Target: Type II toxin-antitoxin system PemK/MazF family toxin, from Eubacteriales

Target sequence: MRKKAKVGEIWLALIPEISKTKELNIIIKKRPCLIIDDGHGFIIENSQDYLGMKISSQNNKHNKEIKNWDDLGLKKKSYIRIEVPIKIEEKQLIKKIGSINKYDMYIYLNELSDFFNNDIINKFKKVGDEDS

Starting binder sequence, the first template: GIEEIKELLKQIKKILEKYENKPDTPKLKKLYDELKKIYDELKAILKSGKSKTINFKDVVFYFHIAVTDFLFVVAKLQQ

The predicted pose of the binder on its target:
């Protein structure tokens, strides 16, 4: 089967999200997403779906800055949300907007690995400290 | 982290309760039961002290993949 997207590409995609209202309605948002697994990678195998990471203009604690965002077709300074991967179906993909080069992908994948290799206790400790 | 996953699971349970008498409720309940099972596995990994980052990472990714399935089913029901 021919795959639309490749690992390292940034695609605009339709992503379902829980609204921040009391009703908890599901809203569909257009989000730039970095493709990290095309169903034949190391995280998911033998899948017609993709794994991606949302790209956001907001810098949260665990986001990774995209240094050359303007070269990648992003409209402003942007970050990869590395802690919340999402499943993306082929039908959710709207259009390719860019591609991250091999060196930057290597850096992001190493930082993703470091994020999950870091002691999980440190992440809980940081969350608790924010409550003060 | 695990607290964010716990909160997300609570939100999903509240959403499931809104559709308790709908035709797709058994499908949503099945998806919720899978999410609960995955969450319990994450807690077990943390409690055991066996923080093999790959295993924990794989379970977290699997959890979020399953959340996407749940959200899509609900989004269809809202139409």
């Amino acid at each position: 089967m021919r795959k639309k997207a490749k690992v390292g590409e940034i695609w605009l995609a339709l992503i379902p999200e829980i609204s921040k209202t009391k009703e908890l309605n599901i809203i569909i948002k257009k989000r730039p997403c970095l493709i990290i697994d095309d169903g034949h990678g190391f995280i998911i195998e033998n899948s017609q779906d993709y794994l991606g990471m949302k790209i956001s203009s907001q810098n949260n604690k665990h986001n990774k800055e995209i240094k050359n965002w303007d070269d990648l077709g992003l409209k402003k300074k942007s970050y990869i949300r590395i802690e919340v991967p999402i499943k993306i179906e082929e039908k959710q993909l709207i259009k390719k907007i860019g591609s991250i080069n091999k060196y930057d992908m290597y850096i992001y994948l190493n930082e993703l690995s470091d994020f999950f290799n870091n002691d999980i206790i440190n992440k809980f400790k940081k969350v608790g400290d924010e409550d003060s | 982290g695990i607290e964010e996953i716990k909160e997300l699971l609570k939100q999903i349970k509240k959403i499931l309760e809104k559709y308790e008498n709908k035709p797709d409720t058994p499908k949503l309940k099945k998806l919720y039961d899978e999410l609960k099972k995955i969450y319990d596995e994450l807690k077990a990994i943390l409690k055991s002290g066996k923080s093999k980052t790959i295993n924990f990472k794989d379970v977290v990714f699997y959890f979020h993949i399953a959340v996407t399935d749940f959200l899509f089913v609900v989004a269809k029901l809202q139409q």

Every structure and binding outcome here is computed, not measured, so experiments might show something different.

### Phe72→Ile

Phe72 of the binder sits on helix 3, where its aromatic ring rests against Pro16 and Gln92 of the target. The replacement puts a smaller, branched aliphatic side chain there. Would Phe72→Ile disrupt binding to the target?

Result: No, it is predicted to enhance binding, and Ile72 enters the template. The modelled pose shifts, and Ile72 now lies against the target's Glu89. Elsewhere, binder Glu4 is no longer held near the target's Glu83, which carries the same charge, while binder Ile65 gains Pro85. Binder Phe56 and Leu71 each give up a contact. A likely reason is that the smaller side chain lets the helix settle differently, though with the whole pose moving, the contacts cannot prove it.

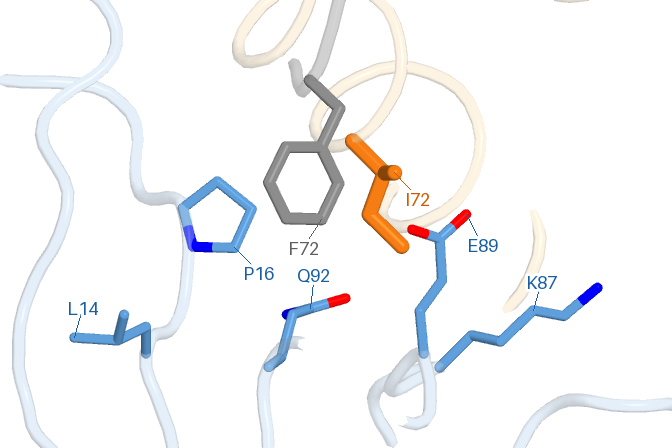
Close-up of Phe72→Ile, with the old side chain in gray, the new one in orange and target residues Leu14, Pro16, Lys87, Glu89 and Gln92 in blue. These views use one predicted model apiece and draw its polar contacts as dashes; the discussion ignores those that don't recur across predictions.

### Thr68→Met

Thr68, also on helix 3, touches Ile86 and Lys87 of the target, and its side chain hydrogen-bonds to the backbone of Lys87. Methionine is longer and has no hydroxyl group. Had Thr68→Met been chosen, would the binder have held onto the target more firmly?

Result: No, less firmly, according to the prediction, so the template keeps Thr68. Met68 reaches Pro16 and Ile86 but loses both the hydrogen bond and the contact with Lys87. The probable cause is that lost hydrogen bond, which the extra hydrophobic contact does not seem to repay.

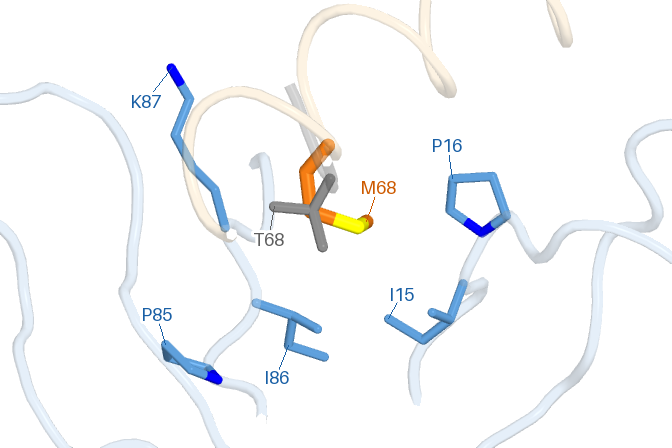
Close-up of Thr68→Met, with target residues Ile15, Pro16, Pro85, Ile86 and Lys87.

### Asp58→Arg

Asp58 lies near the start of helix 3 and rests against Phe115 of the target. The replacement swaps a short, negatively charged side chain for a long, positively charged one. Tell me whether Asp58→Arg affects how the binder binds the target.

Result: It seems to: binding is predicted to improve, and Arg58 joins the template. Arg58 keeps the contact with Phe115 and adds a salt bridge with the target's Asp119. The likely reason is charge: an acid near an acidic target residue gives way to a base that can pair with it.

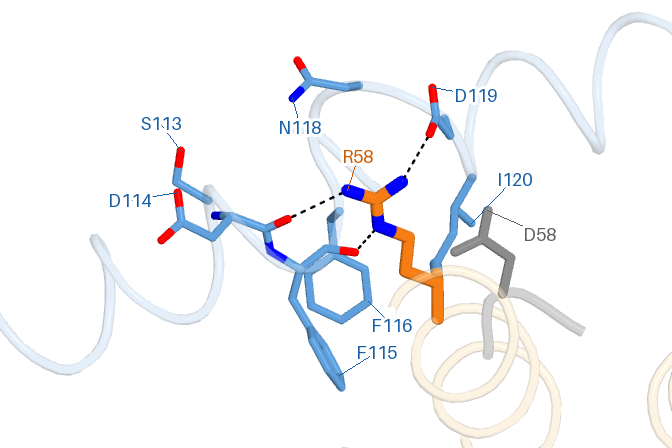
Close-up of Asp58→Arg, with target residues Ser113, Asp114, Phe115, Phe116, Asn118, Asp119 and Ile120.

### Tyr62→Val, Thr68→Ser and Asp69→Glu

Three replacements on helix 3 come together. Tyr62 only grazes Ile43 and Phe116 of the target. Thr68 touches Ile86 and Lys87 and hydrogen-bonds to the backbone of Lys87. Asp69 forms a salt bridge with the side chain of Lys87. Describe how the Tyr62→Val, Thr68→Ser, Asp69→Glu variant binds the target compared with the template.

Result: It is predicted to bind more tightly than the template, and all three replacements are carried forward. Val62 has no lasting target contact. Ser68 keeps its predecessor's contacts and hydrogen bond, and Glu69 keeps the salt bridge. Nearby, binder Ile72 gains Lys87, while Arg58 loses Asp119 and the salt bridge there. The two conservative swaps plausibly succeed in keeping the hydroxyl and the negative charge, but the contacts do not show which replacement brings the gain.

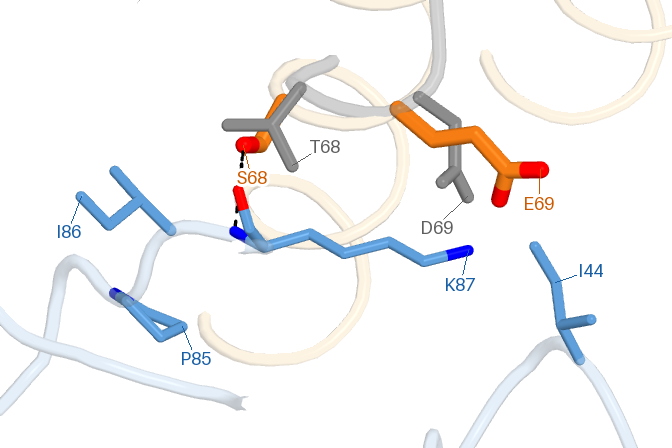
Close-up of Thr68→Ser and Asp69→Glu, with target residues Ile44, Pro85, Ile86 and Lys87.

### Gln78→Leu

Gln78 is close to the binder's C-terminus, at the end of helix 3, and its side chain hydrogen-bonds to the backbone of the target's Ile26. Leucine is similar in size but cannot form that bond. Does the Gln78→Leu variant bind the target more tightly than the template does?

Result: No, just as tightly, by the prediction, and Gln78 stays in the template. Leu78 sits against Ile26 instead of hydrogen-bonding to its backbone. It seems that a hydrophobic contact with Ile26 can stand in for the polar one.

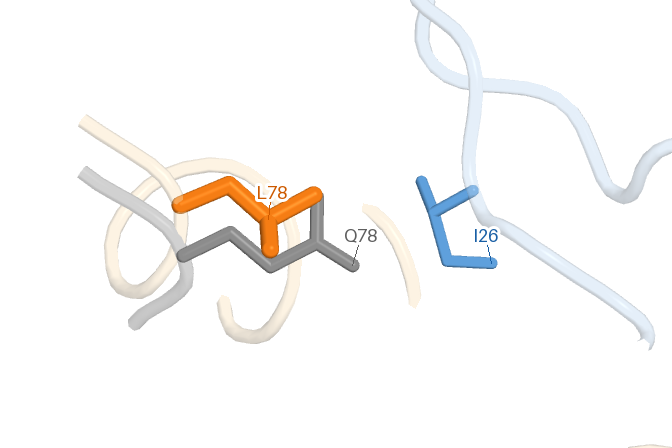
Close-up of Gln78→Leu, with target residue Ile26.

### Ser68→Glu

Position 68 now holds serine, which touches Ile86 and Lys87 of the target and hydrogen-bonds to the backbone of Lys87. The replacement is larger and negatively charged. Would Ser68→Glu disrupt binding to the target?

Result: Yes, binding is predicted to be badly disrupted, and the template keeps Ser68. Glu68 touches only Ile86. The hydrogen bond is gone, and so is the contact with Lys87, even though that residue's charge is opposite. Other contacts fall away too, including the salt bridge between binder Glu4 and target Arg81. As with Met68, the loss of the small side chain's hydrogen bond is a likely cause.

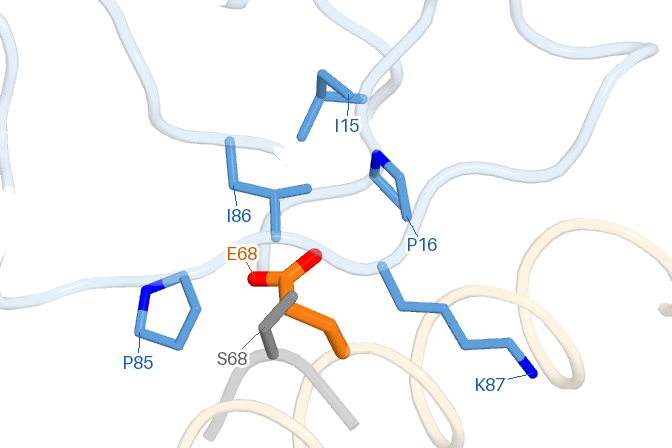
Close-up of Ser68→Glu, with target residues Ile15, Pro16, Pro85, Ile86 and Lys87.

### Arg58→Gly

Arg58, near the start of helix 3, now makes only a slight contact with Phe115 of the target. Glycine removes its side chain altogether. Had Arg58→Gly been chosen, would the binder have held onto the target more firmly?

Result: No, about as firmly as before, the model suggests, so Arg58 remains. Gly58 lightly meets Phe115 and Ile120. Other binder residues pick up contacts: Glu41 forms a salt bridge with target Lys123, and Asn55 hydrogen-bonds with target Asn117. Arg58 was contributing little in this pose, which probably explains why its side chain can be spared.

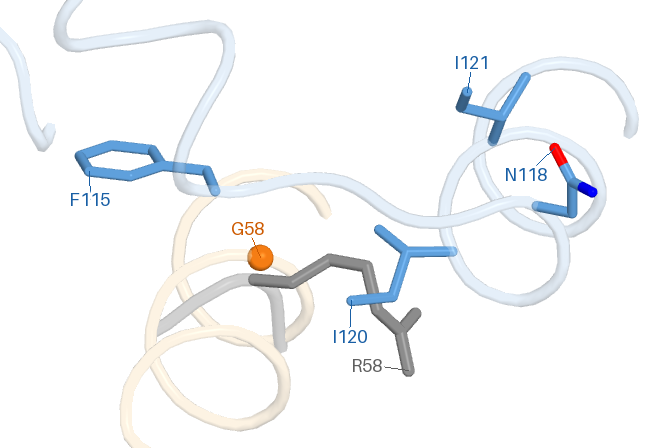
Close-up of Arg58→Gly, with target residues Phe115, Asn118, Ile120 and Ile121.

### Ile65→Val

Ile65 is in the middle of helix 3, against Leu51 and Pro85 of the target. Valine is also branched and hydrophobic, but one carbon shorter. Tell me whether Ile65→Val affects how the binder binds the target.

Result: It doesn't appear to, as far as the prediction shows, and the template keeps Ile65. Val65 meets the same two residues, Leu51 and Pro85. The likely reason is that a slightly smaller aliphatic side chain still covers this hydrophobic patch.

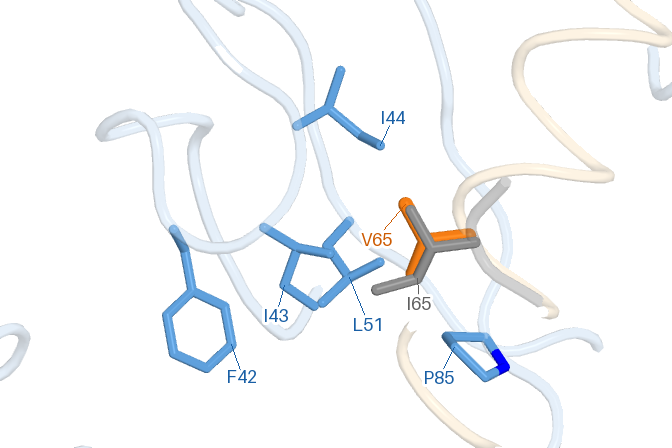
Close-up of Ile65→Val, with target residues Phe42, Ile43, Ile44, Leu51 and Pro85.

### Phe61→Met

Phe61, on helix 3, has a broad set of target neighbors: Glu83, Pro85, Leu112, Phe115 and Phe116. Methionine is hydrophobic too, but flexible rather than aromatic. Describe how the Phe61→Met variant binds the target compared with the template.

Result: It is expected to bind just as the template does, and Phe61 stays. Met61 keeps every one of those neighbors except Phe116. Elsewhere, binder Glu4 loses its salt bridge with Arg81, while Ile72 gains Gln92. Presumably this pocket needs a large hydrophobic side chain more than it needs an aromatic ring.

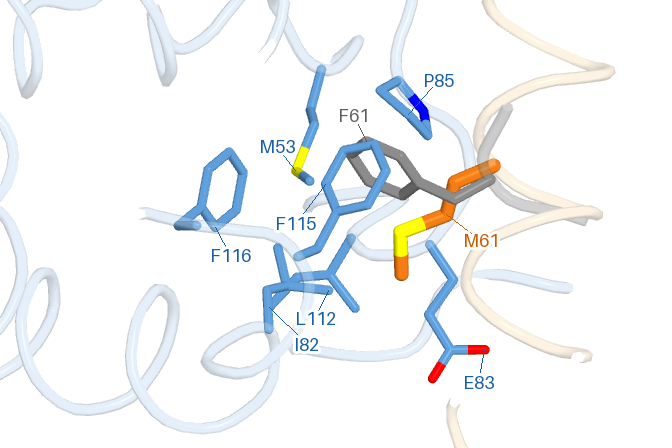
Close-up of Phe61→Met, with target residues Met53, Ile82, Glu83, Pro85, Leu112, Phe115 and Phe116.

### Ile54→Lys, Val62→Asn and Leu71→Glu

This design makes three positions of helix 3 more polar. Ile54 rests against the target's Asp114, Val62 has no lasting contact, and Leu71 lies against Pro16 and Ile18. Does the Ile54→Lys, Val62→Asn, Leu71→Glu variant bind the target more tightly than the template does?

Result: No, just as tightly, by the prediction, so none of the three is adopted. Lys54 still meets Asp114, and Asn62 lightly touches Phe116. Glu71 keeps Pro16 and Ile18, adds Ile26, and hydrogen-bonds to the backbone of Ile18. That new bond may offset the loss of a hydrophobic side chain, but with three replacements at once, opposing effects could be hidden.

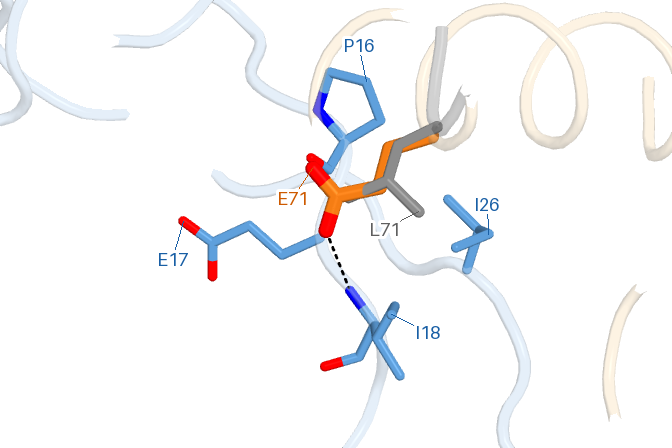
Close-up of Leu71→Glu, with target residues Pro16, Glu17, Ile18 and Ile26.

### Gln11→Ile, Lys18→Met and Glu69→Met

Here three polar side chains become hydrophobic. On helix 1, Gln11 touches the target's Leu24, and Lys18 hydrogen-bonds to the backbone of Glu23 and to Asn25. On helix 3, Glu69 holds its salt bridge with Lys87. Would this triple replacement disrupt binding to the target?

Result: Yes, binding is predicted to be severely disrupted, and the template is unchanged. The model does not settle on a trustworthy bound arrangement, so no new contacts can be read. Methionine can replace neither the hydrogen bonds of Lys18 nor the charge of Glu69, which may explain the damage. The share of each replacement is unknown.

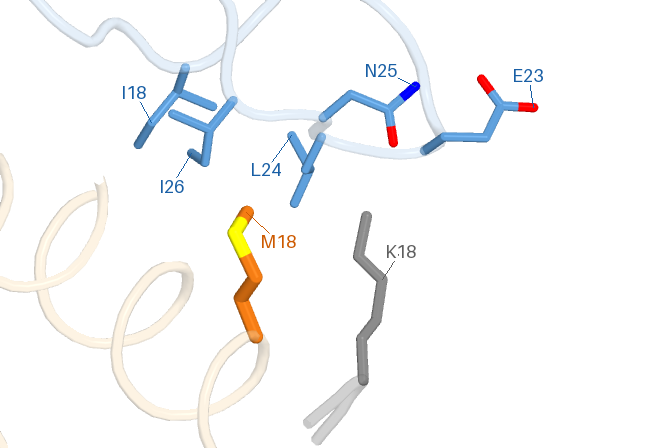
Close-up of Lys18→Met, with the variant laid onto the earlier design's pose and target residues Ile18, Glu23, Leu24, Asn25 and Ile26.

### Ile54→Pro, Asn55→Lys and Arg58→Asn

All three positions are near the start of helix 3. Ile54 rests against the target's Asp114, Asn55 has no steady contact, and Arg58 only skims Phe115. Had these three replacements been chosen, would the binder have held onto the target more firmly?

Result: No, about as firmly as before, on the model's evidence, and the template stands. Pro54 has only slight contact with Asp114 and Phe115, and Lys55 has none that lasts. Asn58 touches Phe115, Phe116 and Ile120 and hydrogen-bonds to the backbone of Phe115. The new contacts at 58 may balance the weaker one at 54, though the combination cannot confirm it.

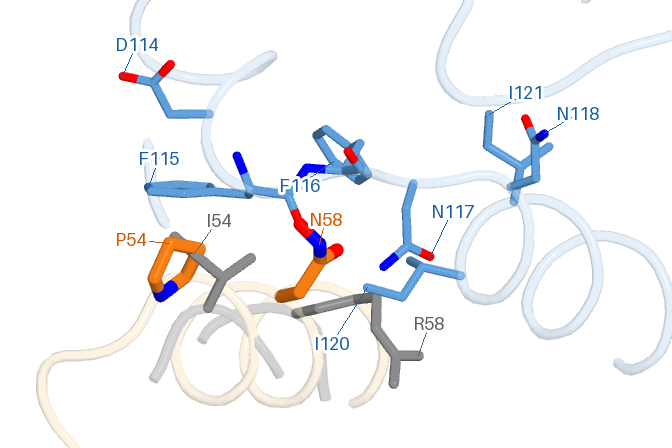
Close-up of Arg58→Asn and Ile54→Pro, with target residues Asp114, Phe115, Phe116, Asn117, Asn118, Ile120 and Ile121.

### Ile5→Leu

Ile5 is near the beginning of helix 1 and has no steady contact with the target. Leucine has the same number of carbons, branched differently. Tell me whether Ile5→Leu affects how the binder binds the target.

Result: It doesn't appear to in the prediction, and Ile5 stays. Leu5 has no steady target contact either. A like-for-like hydrophobic swap away from the interface would be expected to matter little.

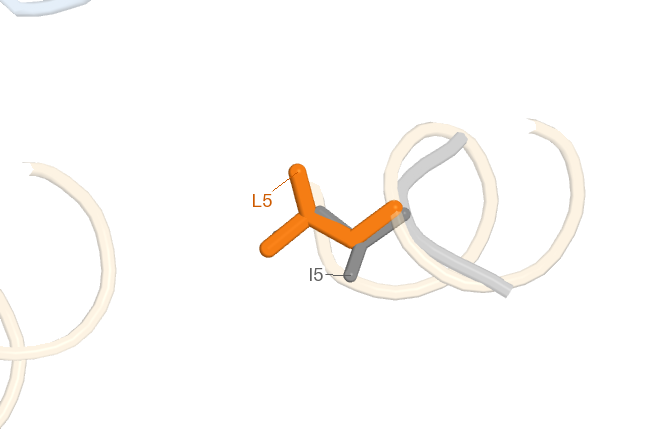
Close-up of Ile5→Leu, where no target residue is close enough to be drawn.

### Leu42→Met

Leu42, on helix 2, also lacks a steady target contact. Methionine is another hydrophobic side chain, but unbranched. Describe how the Leu42→Met variant binds the target compared with the template.

Result: It is predicted to bind just as the template does, and Leu42 is retained. Met42 makes no steady contact with the target. The swap preserves hydrophobic character at a position outside the interface, which probably accounts for the unchanged outcome.

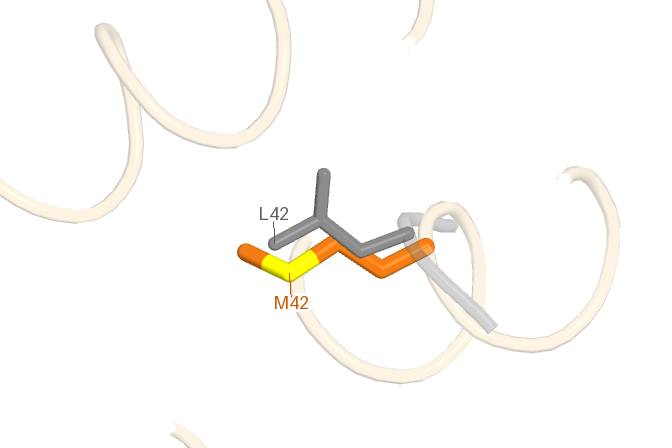
Close-up of Leu42→Met, where no target residue is close enough to be drawn.

### Arg58→Tyr

Arg58 returns to the question, still with only a faint contact to the target's Phe115. This time the replacement is a large aromatic side chain with no positive charge. Does the Arg58→Tyr variant bind the target more tightly than the template does?

Result: No, just as tightly, the prediction says, and Arg58 stays. Tyr58 moves onto Phe116, while binder Phe61 loses its contact with Glu83. The aromatic contact gained may simply offset what is lost nearby.

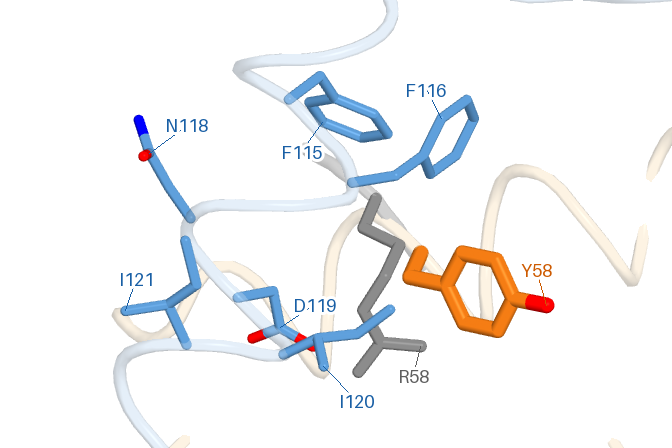
Close-up of Arg58→Tyr, with target residues Phe115, Phe116, Asn118, Asp119, Ile120 and Ile121.

### Glu34→Gly

Glu34 is on helix 2, without a steady target contact. Glycine takes away both its side chain and its charge, and generally makes a helix more flexible. Would Glu34→Gly disrupt binding to the target?

Result: No, binding looks undisturbed in the model, and the template keeps Glu34. Gly34 comes just close enough to graze Val127. Since the original side chain had no steady role at the interface, its removal probably costs little there.

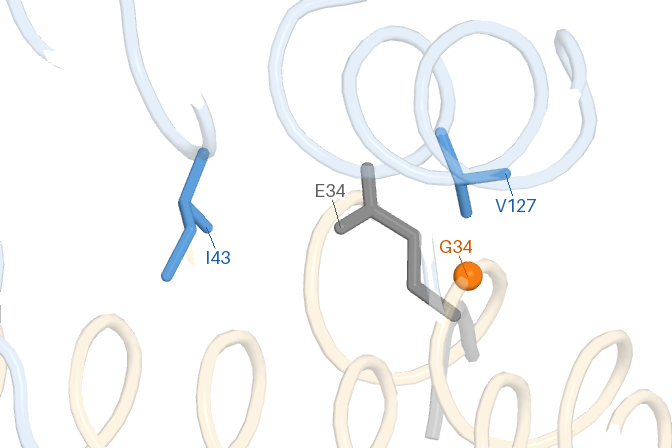
Close-up of Glu34→Gly, with target residues Ile43 and Val127.

### Gln11→Asp

Gln11, on helix 1, rests against the target's Leu24. Aspartate is shorter and negatively charged. Had Gln11→Asp been chosen, would the binder have held onto the target more firmly?

Result: No, about as firmly as before, as predicted, so Gln11 remains. Asp11 still touches Leu24. The preserved contact suggests that this spot tolerates a change of size and charge, at least between these two polar side chains.

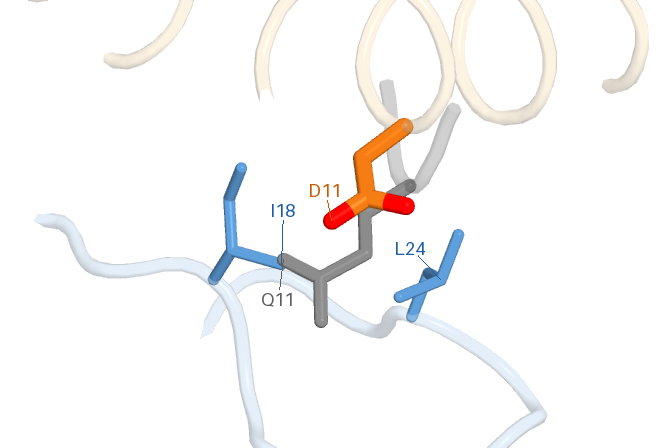
Close-up of Gln11→Asp, with target residues Ile18 and Leu24.

### Gln11→Leu, His64→Tyr and Ser68→Phe

One replacement falls on helix 1 and two on helix 3. Gln11 touches the target's Leu24, and His64 lies against Val84 and Pro85. Ser68 touches Ile86 and Lys87 and hydrogen-bonds to the backbone of Lys87. Tell me whether this triple replacement affects how the binder binds the target.

Result: It seems to: binding is predicted to weaken severely, and the template is kept. The model gives no dependable placement, so the new side chains' contacts are unknown. Phe68 is bulky and cannot form serine's hydrogen bond, a plausible contributor given the losses with Met68 and Glu68. The effects of Leu11 and Tyr64 cannot be separated from it.

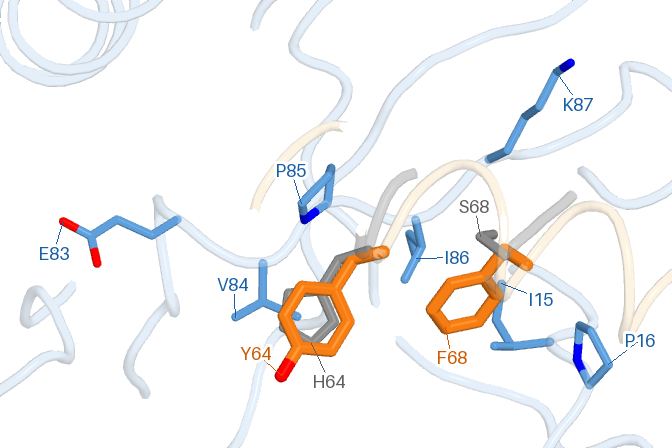
Close-up of Ser68→Phe and His64→Tyr, with target residues Ile15, Pro16, Glu83, Val84, Pro85, Ile86 and Lys87.

### Which design comes out best?

The best design is the template carrying Asp58→Arg, Tyr62→Val, Thr68→Ser, Asp69→Glu and Phe72→Ile. It is predicted to bind far better than the starting binder, with a confidently modelled interface.

Final binder sequence: GIEEIKELLKQIKKILEKYENKPDTPKLKKLYDELKKIYDELKAILKSGKSKTINFKRVVFVFHIAVSEFLIVVAKLQQ

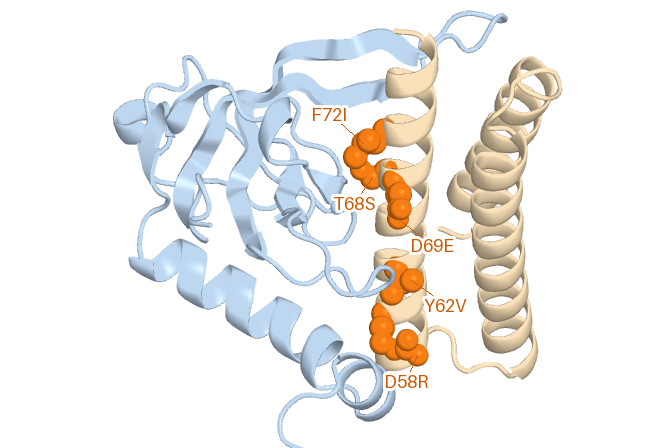
The whole final complex, with the target in pale blue, the binder in pale orange and the side chains that differ from the start as orange spheres.

### What does this target want from a binder?

The predictions favor a binder whose helix 3 carries most of the interface, with helix 1 supporting it.

Position 68 gives the clearest lesson. It favors a small side chain with a hydroxyl group, serine or threonine, that can hydrogen-bond to the backbone of the target's Lys87. Methionine and glutamate both do worse there, and phenylalanine appears in a failed combination. Next to it, position 69 suits an acid that pairs with Lys87, though its loss was tried only alongside other changes.

Positions 61 and 65 need hydrophobic side chains: phenylalanine or methionine at 61, isoleucine or valine at 65. At 72, isoleucine is favored over phenylalanine. Position 71 normally offers leucine to Pro16 and Ile18, though glutamate is tolerated in one combination. At 78, either glutamine or leucine can serve Ile26.

At 58, the advice is to avoid aspartate near the target's Asp119. Arginine improves on it, yet glycine and tyrosine do about as well as arginine, as does asparagine in a combination. Shedding the negative charge may therefore matter more than any particular successor.

On helix 1, Lys18 is worth keeping for its hydrogen bonds around Glu23 and Asn25. Gln11 can become aspartate, but isoleucine and leucine appear there only in failed combinations, so their own effects remain open. The same doubt covers tyrosine at 64, where histidine meets Val84 and Pro85. The single swaps tried at 5, 34 and 42, away from the main contacts, make little predicted difference.